Interviewer: The target is a DUF4286 domain-containing protein from Muribaculaceae: MLSAAIFNTTFYVERQHADRFLSWLRLTYIPEALASGMITDAMLMRLSEPPDPSAEAYALHLRAENASAANDWINTIGHSLIGLLAEEIGRERLLHFTTPMEQIEI

The starting antibody Fv, with heavy chain (HC) and light chain (LC) each numbered sequentially, is: VH: QVQLVQSGAEVKKPGASVKVSCKAFGYTFTDHSIHWVRQAPGQGLEWVGWIKPENGETKYAQKFQGRVTMTRDTSISTAYMELSRLRSDDTAVYYCARTLFRFSFAPLAVWGQGTMVTVSS VL: DIQMTQSPSSVSASVGDRVTIACRASQDVIHLLNWYQQRPGKAPQLLIYAASNLDSGVPSRFSGSGSGTDFTLTINSLQPEDFATYYCQQSGSTPSTFGGGTKLEIK

Predicted complex (target, then binder):
């Protein structure tokens, strides 16, 4: 059975750079992901309680029909895009990781 | 080069206090949290707590709450851990360590050389 | 508190072997799981952070994987200098906690 794949990327960003991060996410990362043809939808959430008060925490859900292709995009082009932002704001100010998930029907 | 240099070994009696120092080099001291981790002889690693040098905020493991105080002096880029009412089971090497990222929950990338604290009657 | 369970507690292996060390968390730590190497008489050194990211300068023969509660550290093509004790650490919940360690002995 085909099932929808979700890739949740968690971002921790230093609070003072959160606005720049969100702008980048909306104007660069999400559009590039959707334009890839590998990602069909995106949903962005902010975590209500970050692990540390100096950080903002975000979850970006990227939906894909082809899990393998989406995983490849995330780990190549996606990773490079995140790297460019990290170089801009400071590599110590952005931590991210991606968790593959499967949407389960209710 | 980023480096943490700790004060020398201490021998203490039960009931005393010890204050270990950790001097930071090669980075802006207020940019990263400092954690304290101890290791009893032949044992594993145990987290004691952290301090944010920028504002002095601390978090301690509950086991040490009421006995540990972490402070810093930003003018000399030095963090301190003071442990009071020492017991023989406080005998350990005490490490300071700096986070990799500017978050207190970040991995510990740079470690001091350790300070042996021996508590014996 | 989140308990971290490492297995095995010790392992003997030969140069060139692949070694896998497991770490299990008592509660979900997402990806906030780090691996450290400690050589006898030395301070720990960061190897891997956020489950799978190699710290700068760490040889590519080291790799990490896992999420949630189950994590592994793998050493491909074991070298003599890899003789050490390895610790996992969860850093997502206070207090941060370490695994009990895995001592790797080279045959």
């Amino acid at each position: 059975m085909l099932s929808a794949a979700i890739f949740n990327t968690t971002f921790y960003v230093e609070r003072q750079h959160a606005d720049r991060f969100l702008s980048w996410l909306r104007l660069t990362y999400i559009p590039e992901a959707l334009a890839s043809g590998m990602i069909t939808d995106a949903m962005l959430m902010r975590l209500s309680e970050p692990p540390d008060p100096s950080a903002e925490a975000y979850a970006l859900h990227l939906r894909a029909e082809n899990a393998s292709a989406a995983n490849d995009w995330i780990n190549t082009i996606g990773h490079s895009l995140i790297g460019l932002l990290a170089e801009e704001i400071g590599r110590e100010r952005l931590l991210h990781f991606t968790t593959p998930m499967e949407q389960i029907e209710i | 080069q980023v480096q943490l240099v700790q004060s020398g070994a201490e021998v203490k009696k039960p009931g005393a206090s010890v204050k270990v120092s950790c001097k930071a080099f090669g980075y802006t001291f207020t940019d990263h949290s400092i954690h304290w981790v101890r290791q009893a002889p032949g044992q594993g690693l145990e987290w004691v707590g952290w301090i944010k040098p920028e504002n002095g905020e601390t978090k301690y493991a509950q086991k040490f709450q009421g006995r540990v105080t972490m402070t810093r002096d930003t003018s000399i880029s030095t963090a301190y851990m003071e442990l009071s009412r020492l017991r023989s089971d406080d005998t350990a090497v005490y490490y300071c360590a700096r986070t990799l990222f500017r978050f207190s929950f970040a991995p510990l990338a740079v470690w001091g050389q350790g300070t042996m604290v021996t508590v014996s009657s | 508190d989140i308990q971290m369970t490492q297995s095995p507690s010790s392992v003997s292996a030969s140069v060139g072997d692949r070694v896998t060390i497991a770490c299990r968390a008592s509660q979900d730590v997402i990806h906030l799981l780090n691996w450290y190497q400690q050589r006898p008489g030395k301070a720990p050194q960061l190897l891997i952070y956020a489950a799978s990211n190699l710290d700068s300068g760490v040889p590519s023969r080291f790799s990490g994987s896992g999420s949630g509660t189950d994590f592994t550290l793998t050493i491909n093509s074991l070298q003599p200098e890899d003789f050490a004790t390895y610790y996992c650490q969860q850093s997502g919940s206070t207090p941060s906690t370490f695994g009990g360690g895995t001592k790797l002995e080279i045959k």

However plausible they look, all structures and binding effects here are predicted, not measured.

How does the first mutant, HC Phe103Tyr + LC Ala50Tyr, fare?

Designer: It comes out far behind in the prediction, so the start remains our reference. There, HC Phe103 in CDR-H3 nestles among target Tyr12, Val13, Glu14, Ala55 and Arg93, while LC Ala50 meets target Phe97. The mutant has no reliable pose. Either larger side chain might crowd its site, but that is an inference.

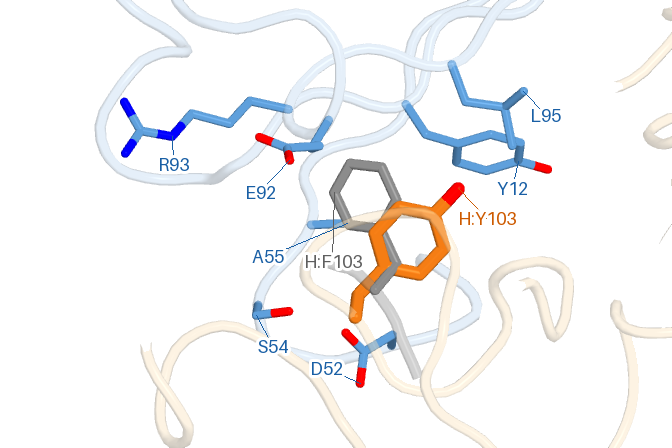
HC Phe103Tyr, laid onto the reference pose near target Tyr12, Ala55 and Arg93, with the old side chain gray, the new one orange and target residues blue. The close-ups each come from a single predicted structure, whose polar contacts are dashed; the text goes by what most predictions agree on, which may be fewer bonds.

Interviewer: What about HC Phe101Val + HC Phe103Asn?

Designer: That pair is predicted to destabilize the complex greatly. HC Phe101 normally lies against target Glu92 and Leu95. The mutant cannot be placed with confidence, but trading two rings for a small branched group and a polar amide probably sacrifices packing.

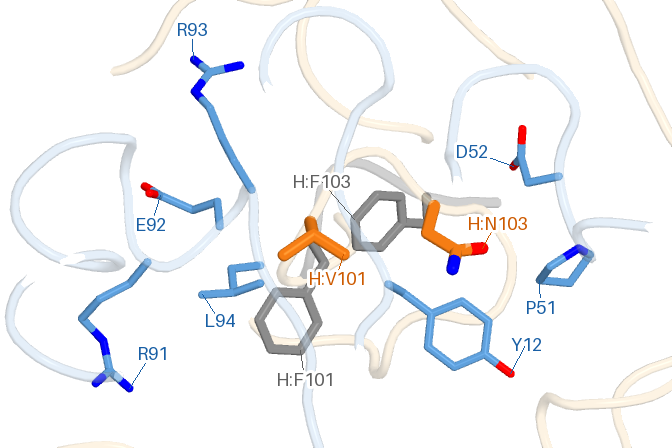
HC Phe101Val + HC Phe103Asn near target Tyr12, Glu92 and Arg93.

Interviewer: And HC Phe103Tyr + LC Leu32Phe?

Designer: It falls far behind in the prediction. In the reference, LC Leu32 in CDR-L1 touches target Tyr12 and Phe97; the mutant's contacts are uncertain. Both mutants containing HC Tyr103 fare badly, which casts suspicion on its added hydroxyl, though neither isolates it.

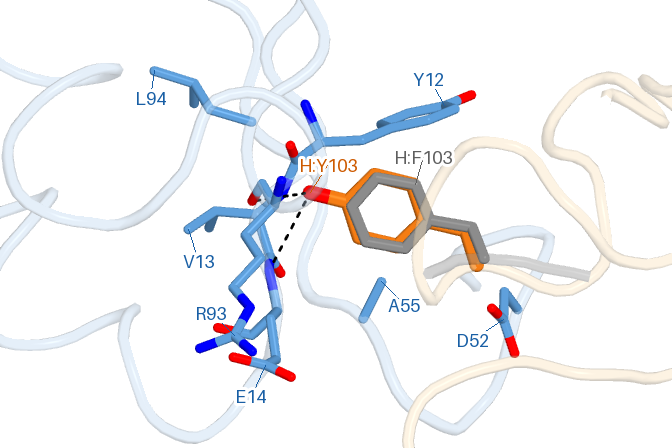
HC Phe103Tyr beside target Tyr12, Val13, Glu14 and Ala55.

Interviewer: What happens with HC Leu100Lys + LC His31Lys?

Designer: This comes out ahead in the prediction and becomes the reference. HC residue 100 only grazes target Glu92 either way, though lysine may complement its negative charge. LC His31 touched target Phe97 and Thr99 and hydrogen-bonded to the latter. The longer, flexible lysine keeps Phe97 and bonds to the backbone of target Thr98 instead. Either substitution could supply the gain.

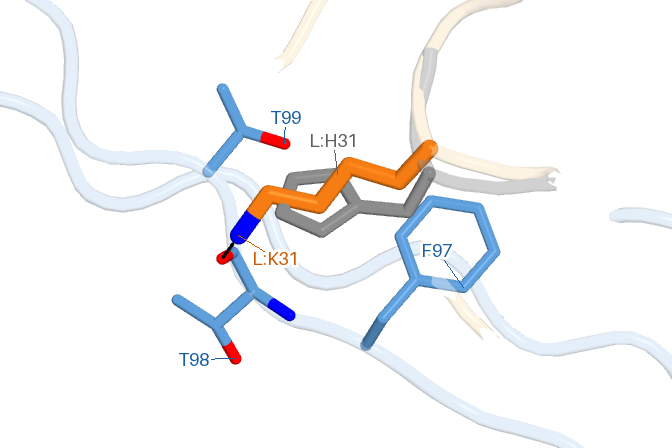
LC His31Lys alongside target Phe97, Thr98 and Thr99.

Interviewer: How does HC His32Tyr + HC Phe105Met compare?

Designer: It is predicted to destabilize the complex. HC Tyr32 still leans on target Glu92 but lacks the histidine's hydrogen bond. HC Phe105 covered target Tyr12, Pro51 and Asp52, whereas methionine finds no lasting contact. A flat ring may suit that surface better than a flexible chain.

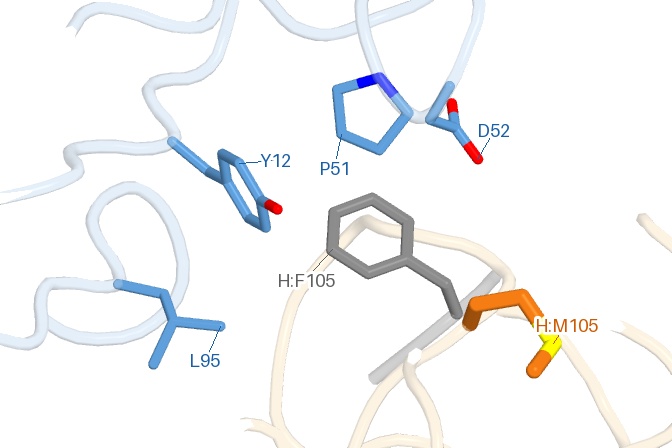
HC Phe105Met near target Tyr12, Pro51 and Asp52.

Interviewer: What does LC Leu32Phe do alone?

Designer: It comes out behind in the prediction. In this reference the leucine only brushes target Tyr12, Pro51 and Phe97. Phenylalanine presses more closely on the first two, while elsewhere HC His32 loses its hydrogen bond to target Glu92. The added bulk may shift the fit, so closer local packing need not help.

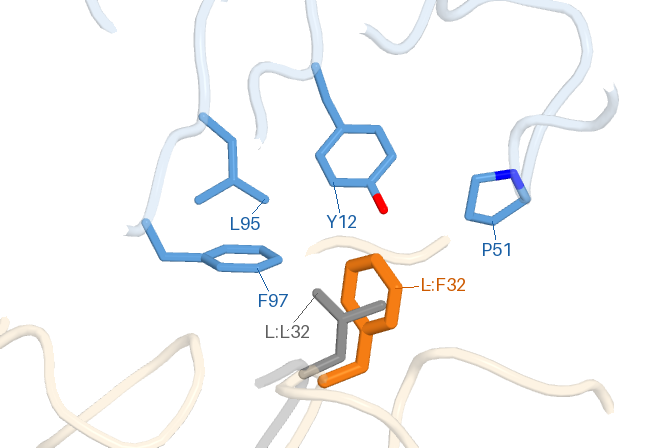
LC Leu32Phe among target Tyr12, Pro51 and Phe97.

Interviewer: And HC Phe101Ser?

Designer: The prediction puts it behind the reference. The ring spanned target Glu92, Leu94 and Leu95; serine reaches only Glu92. Neighboring HC Arg102 also loses packing, although HC Asp31 gains a salt bridge to target Arg93. A small polar group is probably poor cover for those leucines.

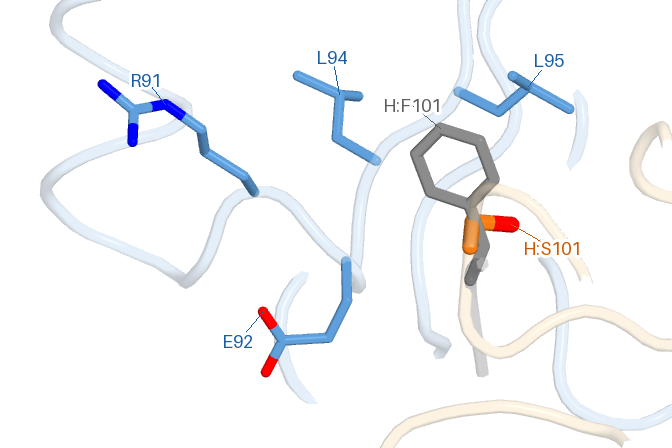
HC Phe101Ser facing target Glu92, Leu94 and Leu95.

Interviewer: What about HC Ser33Tyr?

Designer: It is predicted to stabilize the complex and is carried forward. This CDR-H1 serine had no persistent contact, while tyrosine just reaches Asp52 and Ser54 in a target loop. Meanwhile, HC Lys52 loses its salt bridge to target Asp52, and HC His32 its hydrogen bond to target Glu92. These contacts do not readily explain the gain.

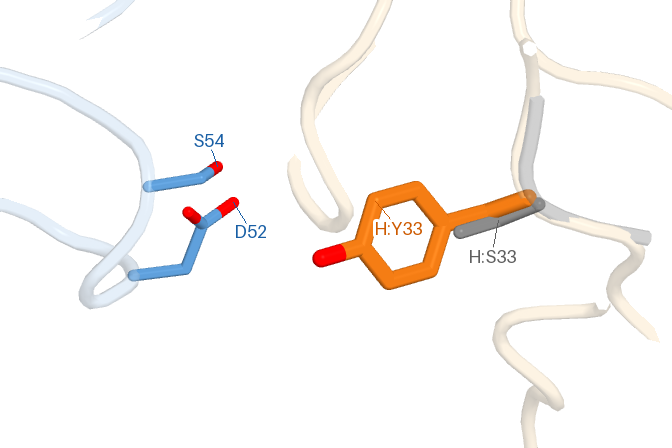
HC Ser33Tyr near target Asp52 and Ser54.

Interviewer: How does HC Phe103Ile + HC Ser104Gly fare?

Designer: It comes out behind the new reference in the prediction. Isoleucine keeps target Tyr12 and Ala55 but gives up Val13, Glu14 and Arg93. HC Ser104 held target Asp52 through backbone and side-chain hydrogen bonds; glycine, lacking the hydroxyl, makes a backbone bond to target Ser54 instead. Both losses may contribute.

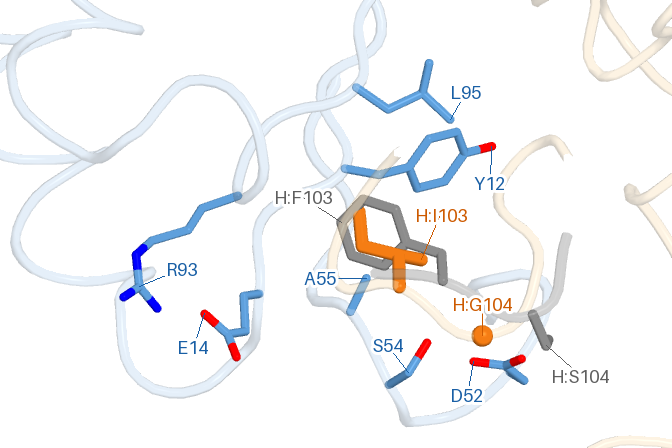
HC Phe103Ile + HC Ser104Gly with target Tyr12, Asp52, Ser54 and Ala55.

Interviewer: And HC Phe101Tyr + HC Ser104His?

Designer: They are predicted to destabilize the complex severely. Tyrosine retains the phenylalanine's partners. Histidine keeps the backbone bond to target Asp52 but trades serine's side-chain bond for one to the backbone of target Pro51. HC Phe103 also parts from target Arg93, and LC Leu32 from target Tyr12, suggesting that the larger residues disturb the surrounding fit.

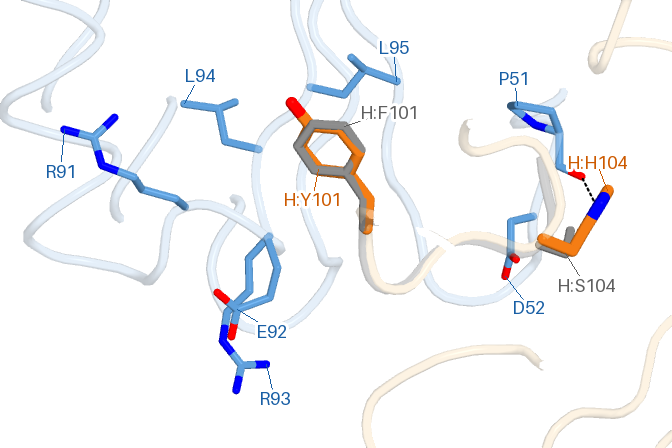
HC Phe101Tyr + HC Ser104His with target Pro51, Asp52, Glu92 and Leu95.

Interviewer: What happens with HC Phe103Leu + HC Ala106Gly?

Designer: This mutant lands far behind in the prediction. Of the ring's partners, leucine retains only target Ala55, and HC Arg102 switches its salt bridge from target Glu14 to Glu92. HC residue 106 makes no consistent contact either way, but glycine could loosen the loop, so leucine cannot take all the blame on this evidence.

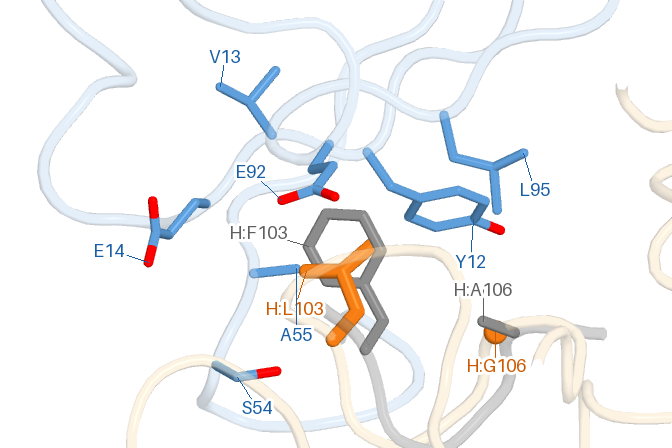
HC Phe103Leu + HC Ala106Gly near target Tyr12, Glu14 and Ala55.

Interviewer: What about HC Arg102Gly?

Designer: It is predicted to destabilize the complex. The backbone-to-backbone hydrogen bond with target Glu92 survives, but the salt bridge to target Glu14 goes, as does packing against helical Glu92 and Arg93. Those interactions apparently outweigh any repulsion between the two arginines.

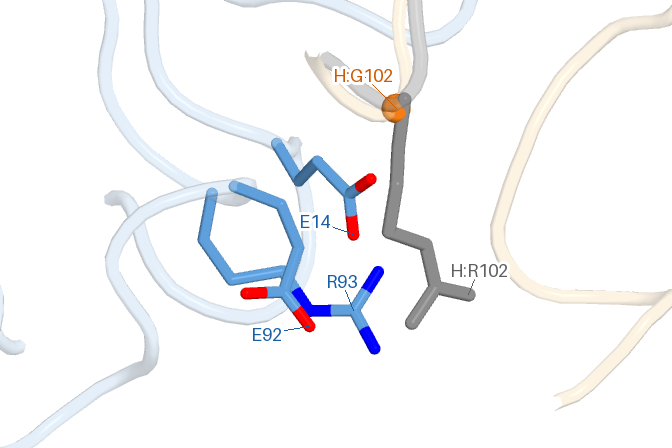
HC Arg102Gly beside target Glu14, Glu92 and Arg93.

Interviewer: And LC Asn53Asp + LC Gly92Lys?

Designer: The pair comes out ahead in the prediction, and both join the reference. LC residue 53 skims target His96 before and after, while LC residue 92, in CDR-L3, has no settled contact in either form. The contacts leave the gain unexplained; longer-range charge effects or loop shape might matter.

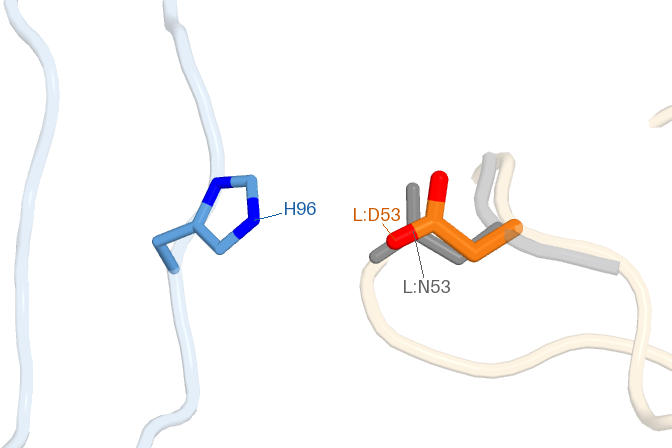
LC Asn53Asp near target His96.

Interviewer: How does HC Tyr33Ala + LC Lys31His compare?

Designer: It comes out far behind in the prediction. In the current reference, HC Tyr33 hydrogen-bonds to target Asp52. Alanine loses that bond, although HC Lys52 regains its salt bridge there. LC His31 returns to target Thr99, giving up the Thr98 backbone bond. This supports keeping tyrosine and lysine without separating their contributions.

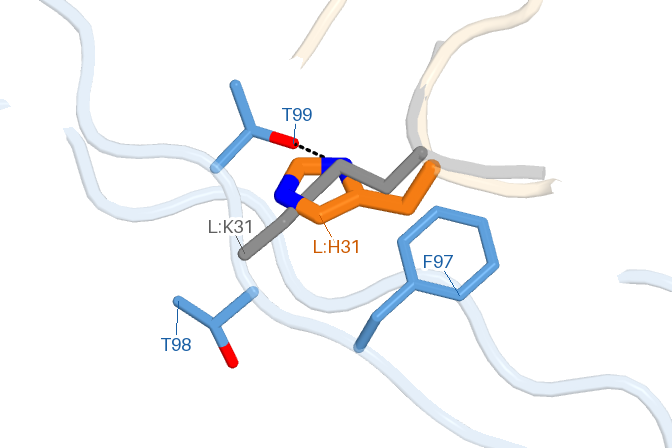
LC Lys31His alongside target Phe97, Thr98 and Thr99.

Interviewer: What about HC His32Phe + HC Phe103Leu?

Designer: It comes out about level in the prediction, and the reference stays. HC residue 32 rests on target Glu92 either way. Leucine keeps only target Tyr12 and Glu14, and both the HC Tyr33 hydrogen bond and the HC Arg102 salt bridge disappear. The contacts do not explain the tie. HC Phe32 may compensate, or leucine may be tolerable when HC Ala106 remains.

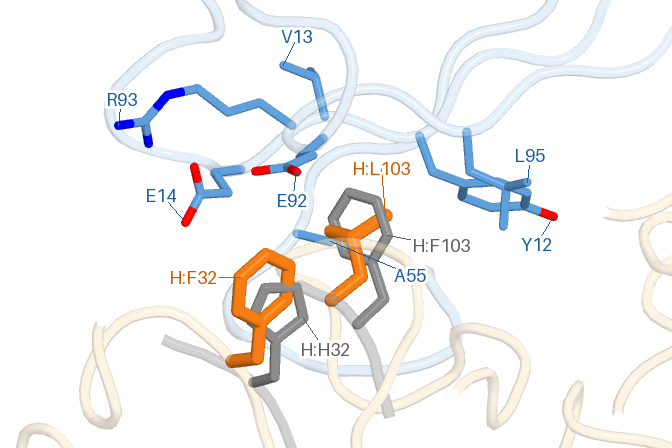
HC His32Phe + HC Phe103Leu with target Tyr12, Glu14 and Glu92.

Interviewer: And HC Arg102Tyr + LC Tyr49Thr?

Designer: Together they are predicted to destabilize the complex. HC Tyr102 preserves the backbone bond and the packing on target Glu92 and Arg93, but a neutral ring cannot form the salt bridge to Glu14. LC Tyr49, a framework residue, lay against target Leu95, which the shorter threonine no longer holds. Either loss could matter.

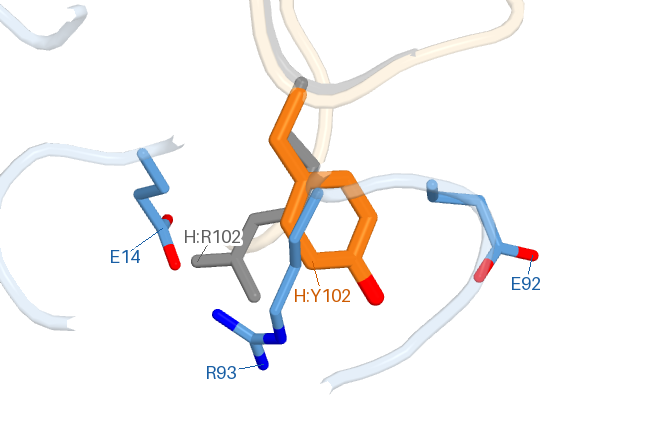
HC Arg102Tyr beside target Glu14, Glu92 and Arg93.

Interviewer: What happens with HC Lys100Tyr + HC Phe101Arg?

Designer: The prediction places it far behind. HC Lys100 only grazed target Glu92, whereas tyrosine settles on target Leu95. HC Arg101 gives up the ring's packing on target Leu94, but adds a salt bridge to Glu92 and hydrogen bonds to the Arg91 and Leu94 backbones. However, LC Ile30 loses target Phe97 and LC Tyr49 loses target Leu95. Those losses, and the cost of partly burying a charge, may outweigh the new bonds.

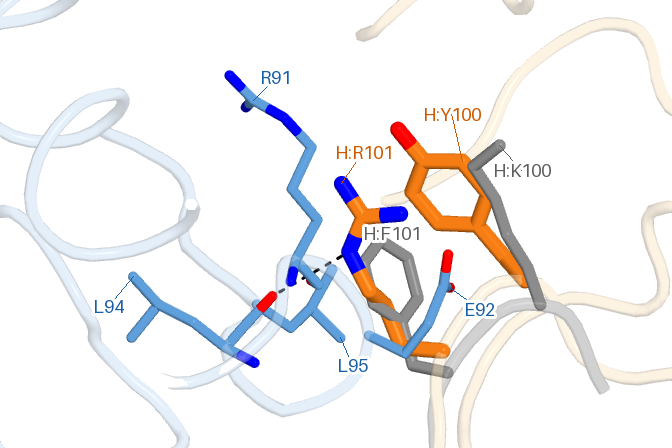
HC Lys100Tyr + HC Phe101Arg facing target Arg91, Glu92, Leu94 and Leu95.

Interviewer: How does HC Ser104Tyr + LC Lys31Trp fare?

Designer: It is predicted to destabilize the complex greatly. Bulky rings replace the side chains that bonded to target Asp52 and the backbone of target Thr98. Crowding is plausible, but there is no dependable pose to confirm it.

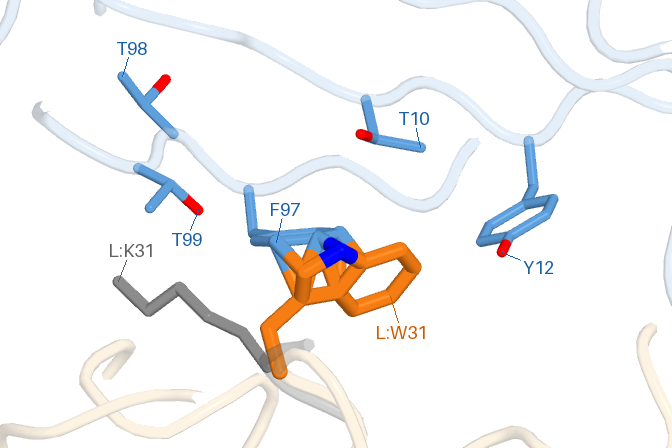
LC Lys31Trp near target Phe97, Thr98 and Thr99.

Interviewer: Which design ranks highest overall?

Designer: The one carrying HC Ser33Tyr + HC Leu100Lys + LC His31Lys + LC Asn53Asp + LC Gly92Lys. It comes out far ahead of the start in the prediction, with a confidently modelled interface. Its sequence is: VH: QVQLVQSGAEVKKPGASVKVSCKAFGYTFTDHYIHWVRQAPGQGLEWVGWIKPENGETKYAQKFQGRVTMTRDTSISTAYMELSRLRSDDTAVYYCARTKFRFSFAPLAVWGQGTMVTVSS VL: DIQMTQSPSSVSASVGDRVTIACRASQDVIKLLNWYQQRPGKAPQLLIYAASDLDSGVPSRFSGSGSGTDFTLTINSLQPEDFATYYCQQSKSTPSTFGGGTKLEIK

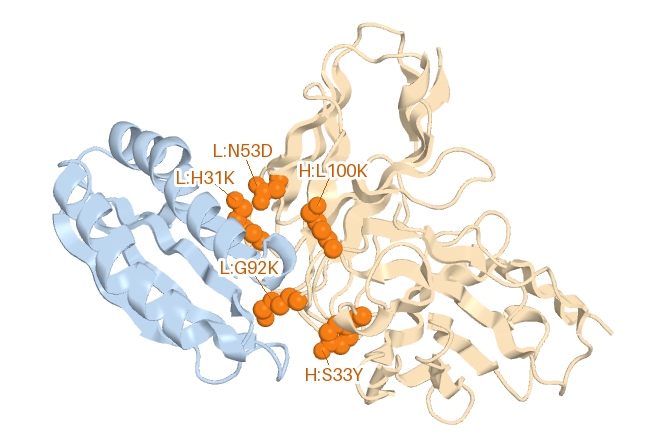
The whole final complex, with the target pale blue, the binder pale orange and side chains that differ from the start as orange spheres.

Interviewer: What does this target want from a binder?

Designer: The predictions favor a hydrophobic CDR-H3 core: HC Phe101 on target Leu94 and Leu95, HC Phe103 along the target strand from Tyr12 to Glu14, and HC Phe105 against target Tyr12 and Pro51. Leucine at HC 103 holds level in only one of its pairings.

Around that core, they favor specific polar partners: positive HC Arg102 for target Glu14, the hydroxyls of HC Tyr33 and compact HC Ser104 for target Asp52, and LC Lys31 for the backbone of target Thr98. LC Ile30, Leu32 and Ala50 supply modestly sized nonpolar groups around target Phe97, while LC Tyr49 covers target Leu95. HC Lys100, LC Lys31, LC Asp53 and LC Lys92 are supported only through paired substitutions.

The predictions argue against small or charged replacements for the core rings, against losing the charge at HC 102, and against extra bulk at LC 32. Paired mutants also suggest avoiding larger side chains at HC 103 and 104. Added contacts alone are a poor guide, since several mutants gain them and still come out behind.